# Editing a nanobody against a DUF6998 protein

The target is a DUF6998 domain-containing protein from a Chloroflexia bacterium. Its binding site combines an exposed loop, a hydrophobic patch and a cluster of arginines. Every structure and binding effect described here comes from computer prediction, not from measurement.

Target sequence: MDELRARKLIRSANNPVADYAEGLVAAKLDLTLAPGATPGYDAIGRDGTKYQIKARRLRPERPSRQLSAIRNLEKGSFDQLIVVLFDQTFNIEEMWQLPFDVVRDYATYRSHVNAHILNARGAVLADPRSRRLV

Starting nanobody: EVQLVESGGGLVQPGGSLRLSCAASGYTSSIIWMGWYRQAPGKGREFVAAIFDGGTTFYADSVKGRFTISRDNSKNTVYLQMNSLRAEDTAVYYCAASTGDDGEPEYWGQGTQVTVSS

Residues are numbered sequentially along each chain, without an antibody numbering scheme. At the start, the nanobody's framework meets target N14 and P16, while its CDR2 loop covers target P16, V17, Y20 and F90 and reaches R57. CDR1 rests against target R59, and CDR3 engages target N15, R56, R57 and R59.

Each trial edits the best nanobody so far, the incumbent, and is compared with it. Edits carry forward only where stated.

## The hydrophobic patch and its edge

Trial 1 combines T56Y and F58M in CDR2, and the variant is predicted to bind far more weakly. In the incumbent, both binder residues lie against target F90, and F58 also covers target P16 and Y20. The variant cannot be placed reliably on the target. Crowding from tyrosine or loss of the phenyl ring could be responsible, but the edits are not tested separately.

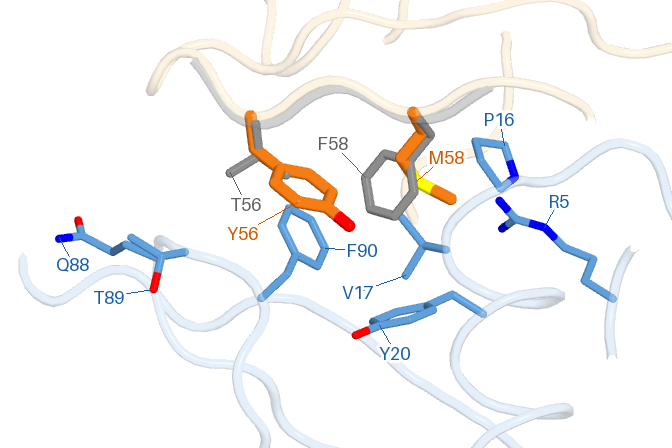
T56Y and F58M laid onto the incumbent's pose near target P16, Y20 and F90, with old side chains gray, new ones orange and target residues blue. Throughout, dashed lines are the polar contacts of just the one model drawn; the description keeps to bonds found in a majority of the models.

Trial 2, G103L in CDR3, is predicted to impair binding severely. The glycine only skims target N15, P16 and V17, and with leucine no dependable binding arrangement emerges. The loop may need glycine's small size or its backbone freedom here.

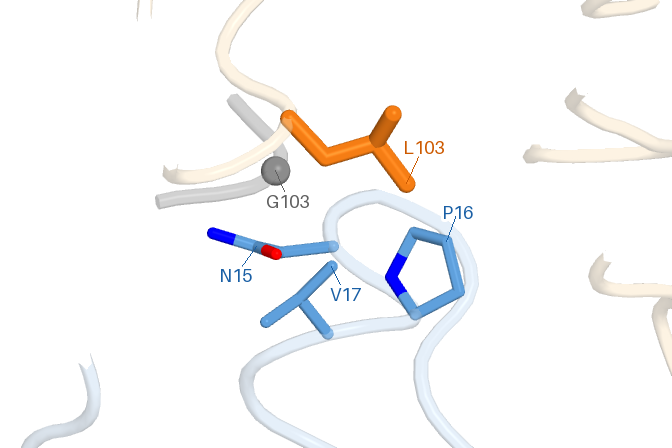
G103L beside target N15, P16 and V17.

## Around the arginine cluster and target N15

Trial 3 makes G54S in CDR2, which is predicted to improve binding. Glycine has only a glancing contact with target R57, whereas serine hydrogen-bonds to the backbone of target Q88, and the nanobody shifts position. A small hydroxyl group plausibly adds an anchor without much bulk. G54S joins the incumbent.

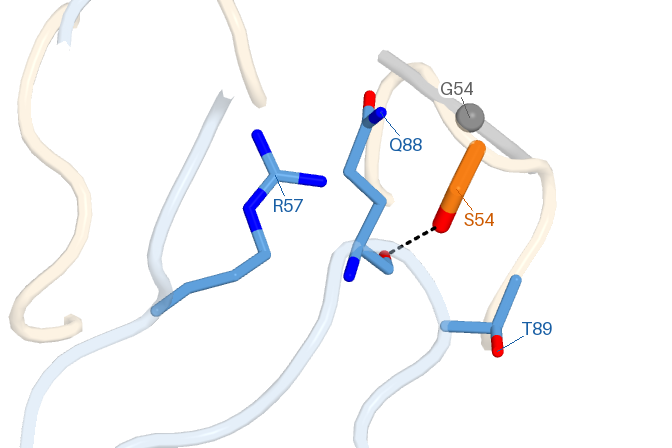
G54S with target R57, Q88 and T89.

With I32V in CDR1, trial 4 is expected to give a stronger binder. Isoleucine rests against target R59, while valine, one carbon smaller, just grazes target R57 and R59. The contacts do not explain the gain, though a smaller nonpolar group may leave the arginines more room. I32V is carried forward.

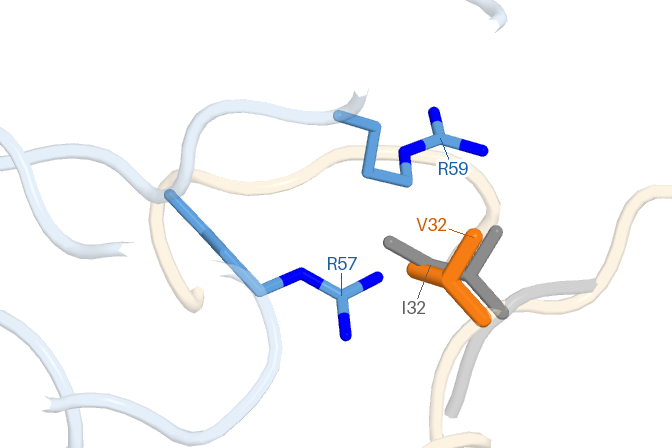
I32V next to target R57 and R59.

Trial 5 introduces G103Q, and the nanobody is predicted to bind more weakly. Of glycine's light contacts, glutamine retains only target N15. Binder W33 and F52 gain contact with target P16, but binder S54 loses its bond to target Q88, and binder D101 loses its salt bridge to target R56 and backbone bond to target R57. As with leucine, a side chain here seems to disturb the wider fit.

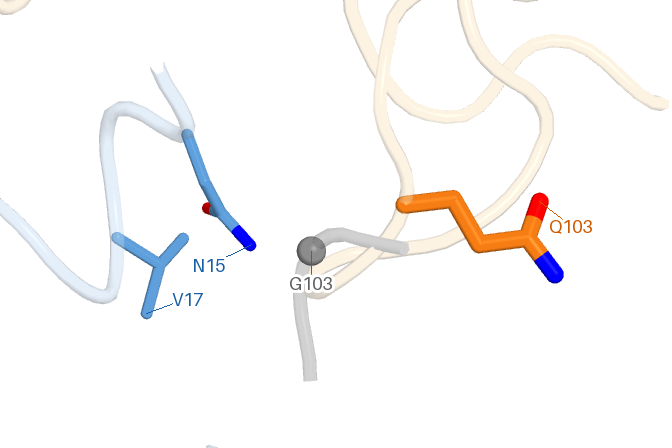
G103Q near target N15 and V17.

Trial 6, S54D, is expected to make a much weaker binder. Serine bonds to target Q88 and leans on target T89. Aspartate trades these for a salt bridge with target R57, while binder D53 gains one with target R59. Adjacent acids may compete for the arginines, or the new pairings may be worth less than the lost backbone bond.

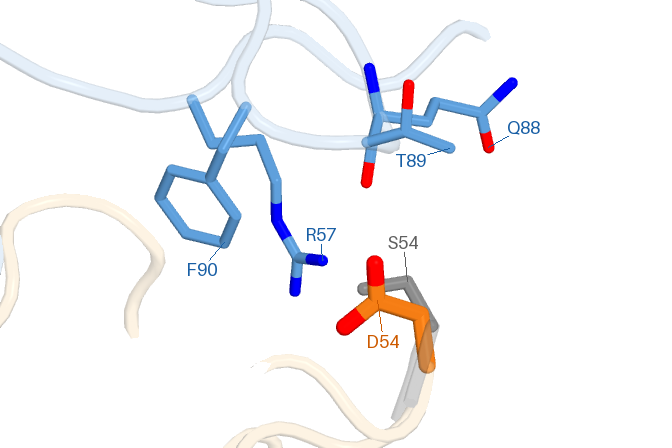
S54D among target R57, Q88, T89 and F90.

In trial 7, D102S in CDR3 is predicted to impair binding. Both residues hydrogen-bond to target N15 through their backbone, so direct contacts offer no explanation. Losing a negative charge near the target's arginines is one possibility.

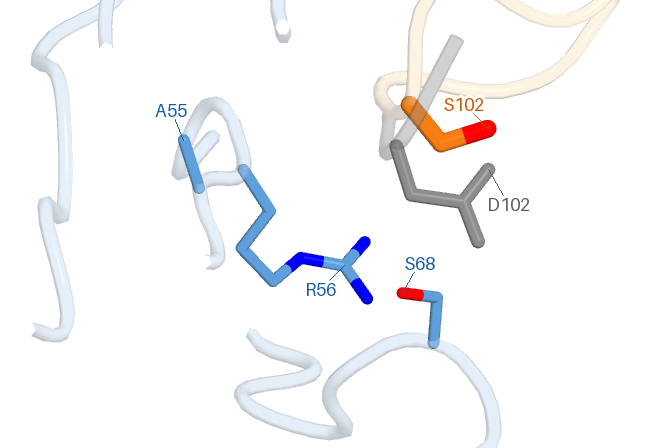
D102S with target A55, R56 and S68.

Trial 8 makes V32E, and the variant is predicted to bind much more weakly. In place of valine's faint contacts, glutamate forms salt bridges with target R57, R59 and R62 and lies along R59. These look favorable, but may not repay the cost of stripping water from charged groups. Of the residues tried here, the smallest does best.

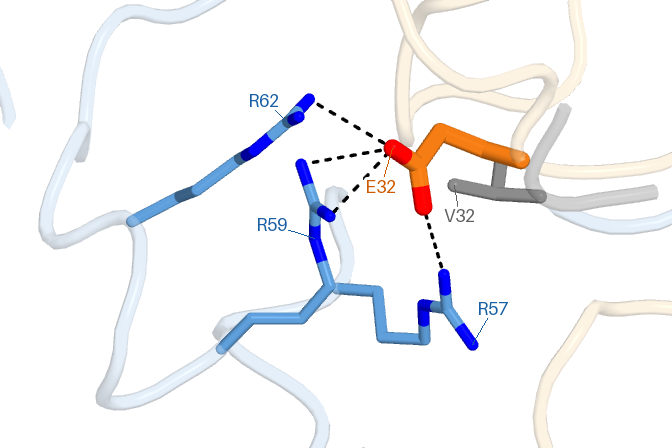
V32E facing target R57, R59 and R62.

Trial 9, E104R in CDR3, leaves predicted binding about the same. Glutamate's hydrogen bond to target N15 gives way to marginal contacts with target N15 and S68. Tolerance of a charge reversal suggests that this side chain contributes little. The incumbent keeps E104.

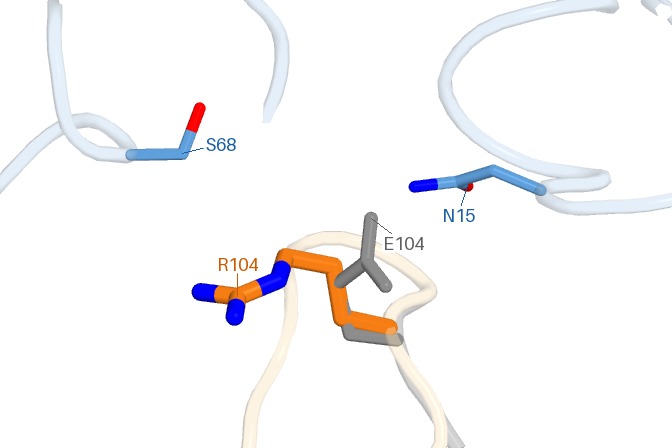
E104R near target N15 and S68.

## Where CDR2 and CDR3 meet the target's strand

Trial 10 brings F52D to CDR2 and is predicted to impair binding greatly. The phenyl ring sits against target V17 and F90, and the aspartate variant has no trustworthy placement. A small, charged group is probably a poor cover for this nonpolar surface.

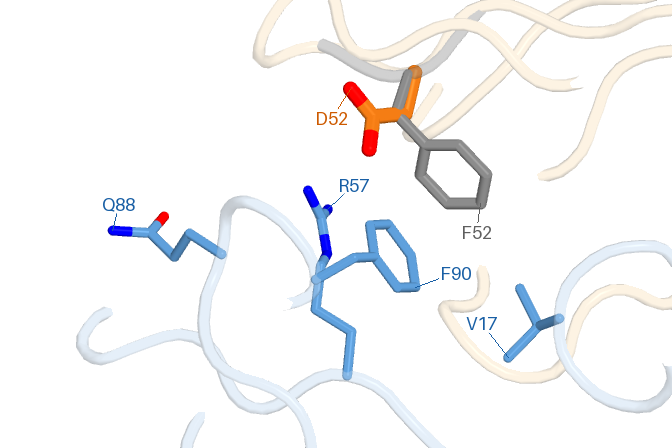
F52D laid onto the incumbent's pose, with target V17, R57, Q88 and F90.

D53N, in trial 11, is expected to yield a far weaker binder. Aspartate forms a salt bridge with target R57, and with asparagine the complex cannot be modelled convincingly. Because the two side chains are nearly the same size, charge is the likely requirement.

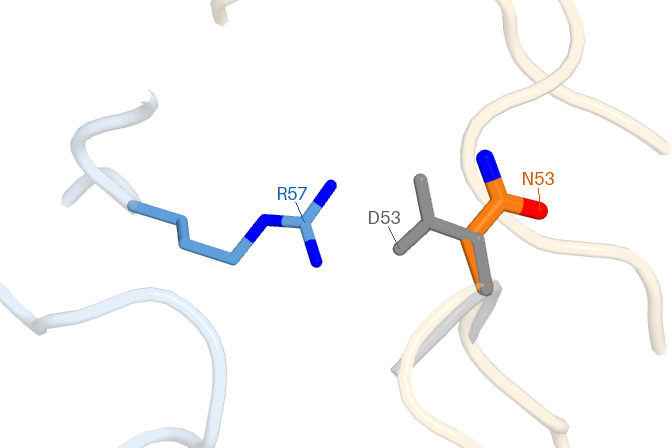
D53N laid onto the incumbent's pose beside target R57.

Trial 12 pairs S54N with D101W, and the result is predicted to bind far more weakly. Binder S54 contacts target Q88 and T89. Binder D101 makes salt bridges with target R56, R57 and R59, plus a backbone-to-backbone hydrogen bond with R57. The variant's position is too uncertain to interpret. Replacing such a well-connected acid with a bulky ring is a plausible cause, but neither edit is isolated.

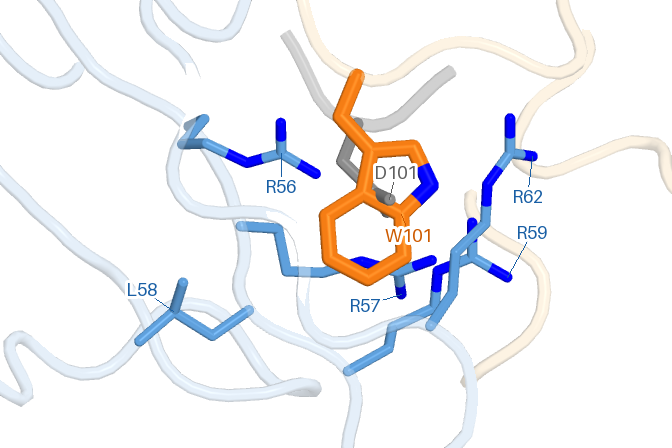
D101W laid onto the incumbent's pose among target R56, R57, R59 and R62.

Trial 13 combines G100S and D102R in CDR3, and the nanobody is predicted to bind more tightly. Binder position 100 has no consistent target contact before or after. Binder R102 keeps the backbone bond to target N15, extends along target R56, L67 and S68, and hydrogen-bonds to the backbone of target Q66. Binder E104 loses its bond to target N15.

Arginine's reach may outweigh the repulsion from nearby target R56. Binder position 102 evidently need not be acidic, and serine may simply have offered nothing in exchange for the lost charge. Credit belongs to the pair of edits, and both enter the incumbent.

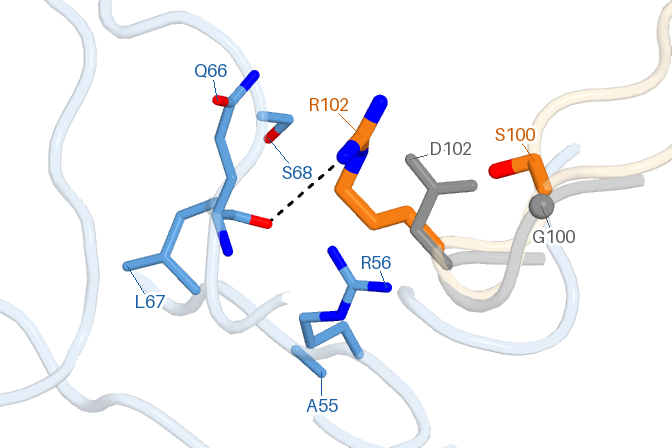
G100S and D102R with target R56, Q66, L67 and S68.

## The surfaces around target P16 and V17

Trial 14, S30A in CDR1 with F58I in CDR2, is expected to produce a much weaker binder. The nanobody shifts, and its position 30 brushes target R59 instead of R62. Isoleucine retains target P16 and Y20 but misses F90. Binder T56 also loses target F90, binder S54 its bond to target Q88, and binder R102 its packing against target R56.

New contacts, from binder V32 to target F90 and from binder W33 and A50 to target P16, do not compensate. Together with trial 1, this suggests that the phenyl ring helps span the patch, although F58 is never edited alone.

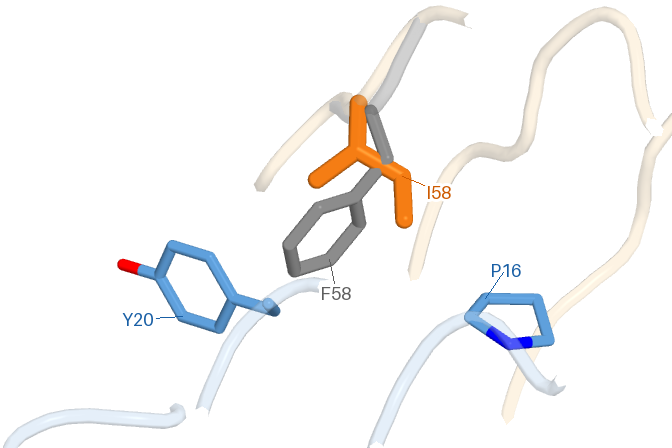
F58I near target P16 and Y20, with the old binder laid onto the new pose.

In trial 15, A50V and Y59K in CDR2 are predicted to impair binding sharply. Valine presses on target P16, which alanine only grazed, while lysine lacks the backbone-to-backbone bond that tyrosine made with target I10. The nanobody moves, separating binder F58 from target P16 and breaking the bond from binder R102 to target Q66. Valine may act as a wedge, or tyrosine may support the local backbone shape.

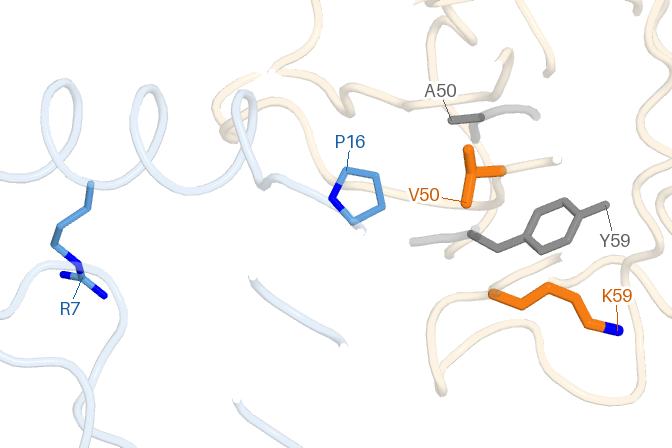
A50V and Y59K with target R7 and P16.

Trial 16 makes R102I, and the variant is predicted to bind more weakly. Isoleucine contacts target V17 in place of arginine's network with target N15, R56, Q66, L67 and S68. In the shifted complex, binder W33 and F52 reach target P16. Binder D101 gains a backbone bond to target N15 but loses its salt bridge to target R56, backbone bond to R57 and packing against R59. Arginine's length and polar tip appear to help hold CDR3 in place.

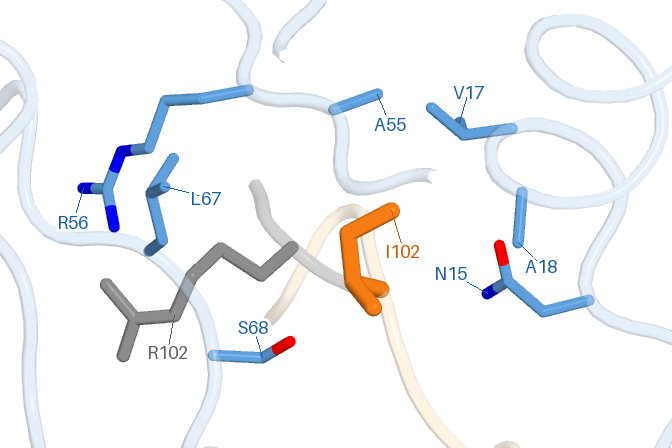
R102I among target N15, V17, R56, L67 and S68.

## The whole interface

The best design is the incumbent from trial 13, carrying I32V, G54S, G100S and D102R. It is predicted to bind far more tightly than the starting nanobody, and its interface is modelled with confidence.

Final nanobody: EVQLVESGGGLVQPGGSLRLSCAASGYTSSIVWMGWYRQAPGKGREFVAAIFDSGTTFYADSVKGRFTISRDNSKNTVYLQMNSLRAEDTAVYYCAASTSDRGEPEYWGQGTQVTVSS

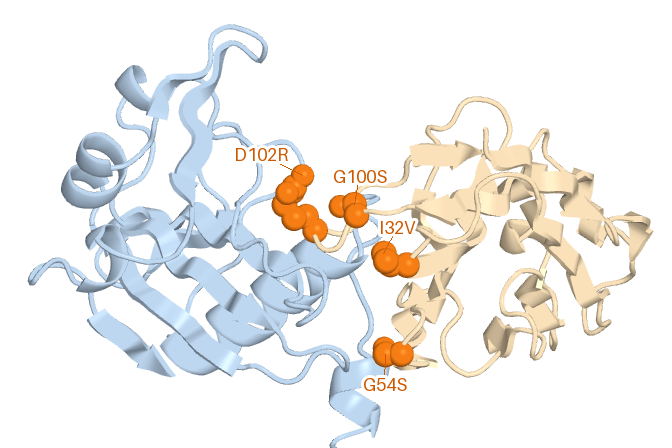
The final complex, with the target pale blue, the binder pale orange and side chains that differ from the start as orange spheres.

The predictions favor a binder that covers target P16, V17, Y20 and F90 with aromatic rings at binder positions 52 and 58, supported by threonine at 56. Binder D53 and D101 supply the acids that meet the target's arginines, with the most direct evidence for D53. Along the target's exposed loop, binder Y37, R45 and F47 bond to target N14, binder Y59 pairs with the backbone of target I10, and binder K64 rests on target L9. None of these loop contacts is tested alone.

Around this core, the models prefer a binder with a small nonpolar residue at 32, serine at 54, glycine at 103, and arginine at 102, tested alongside serine at 100. Position 104 tolerates either charge. They disfavor bulk at 103, an acid in place of the ring at 52, and extra acids at 32 or 54, where new salt bridges come with much weaker predicted binding.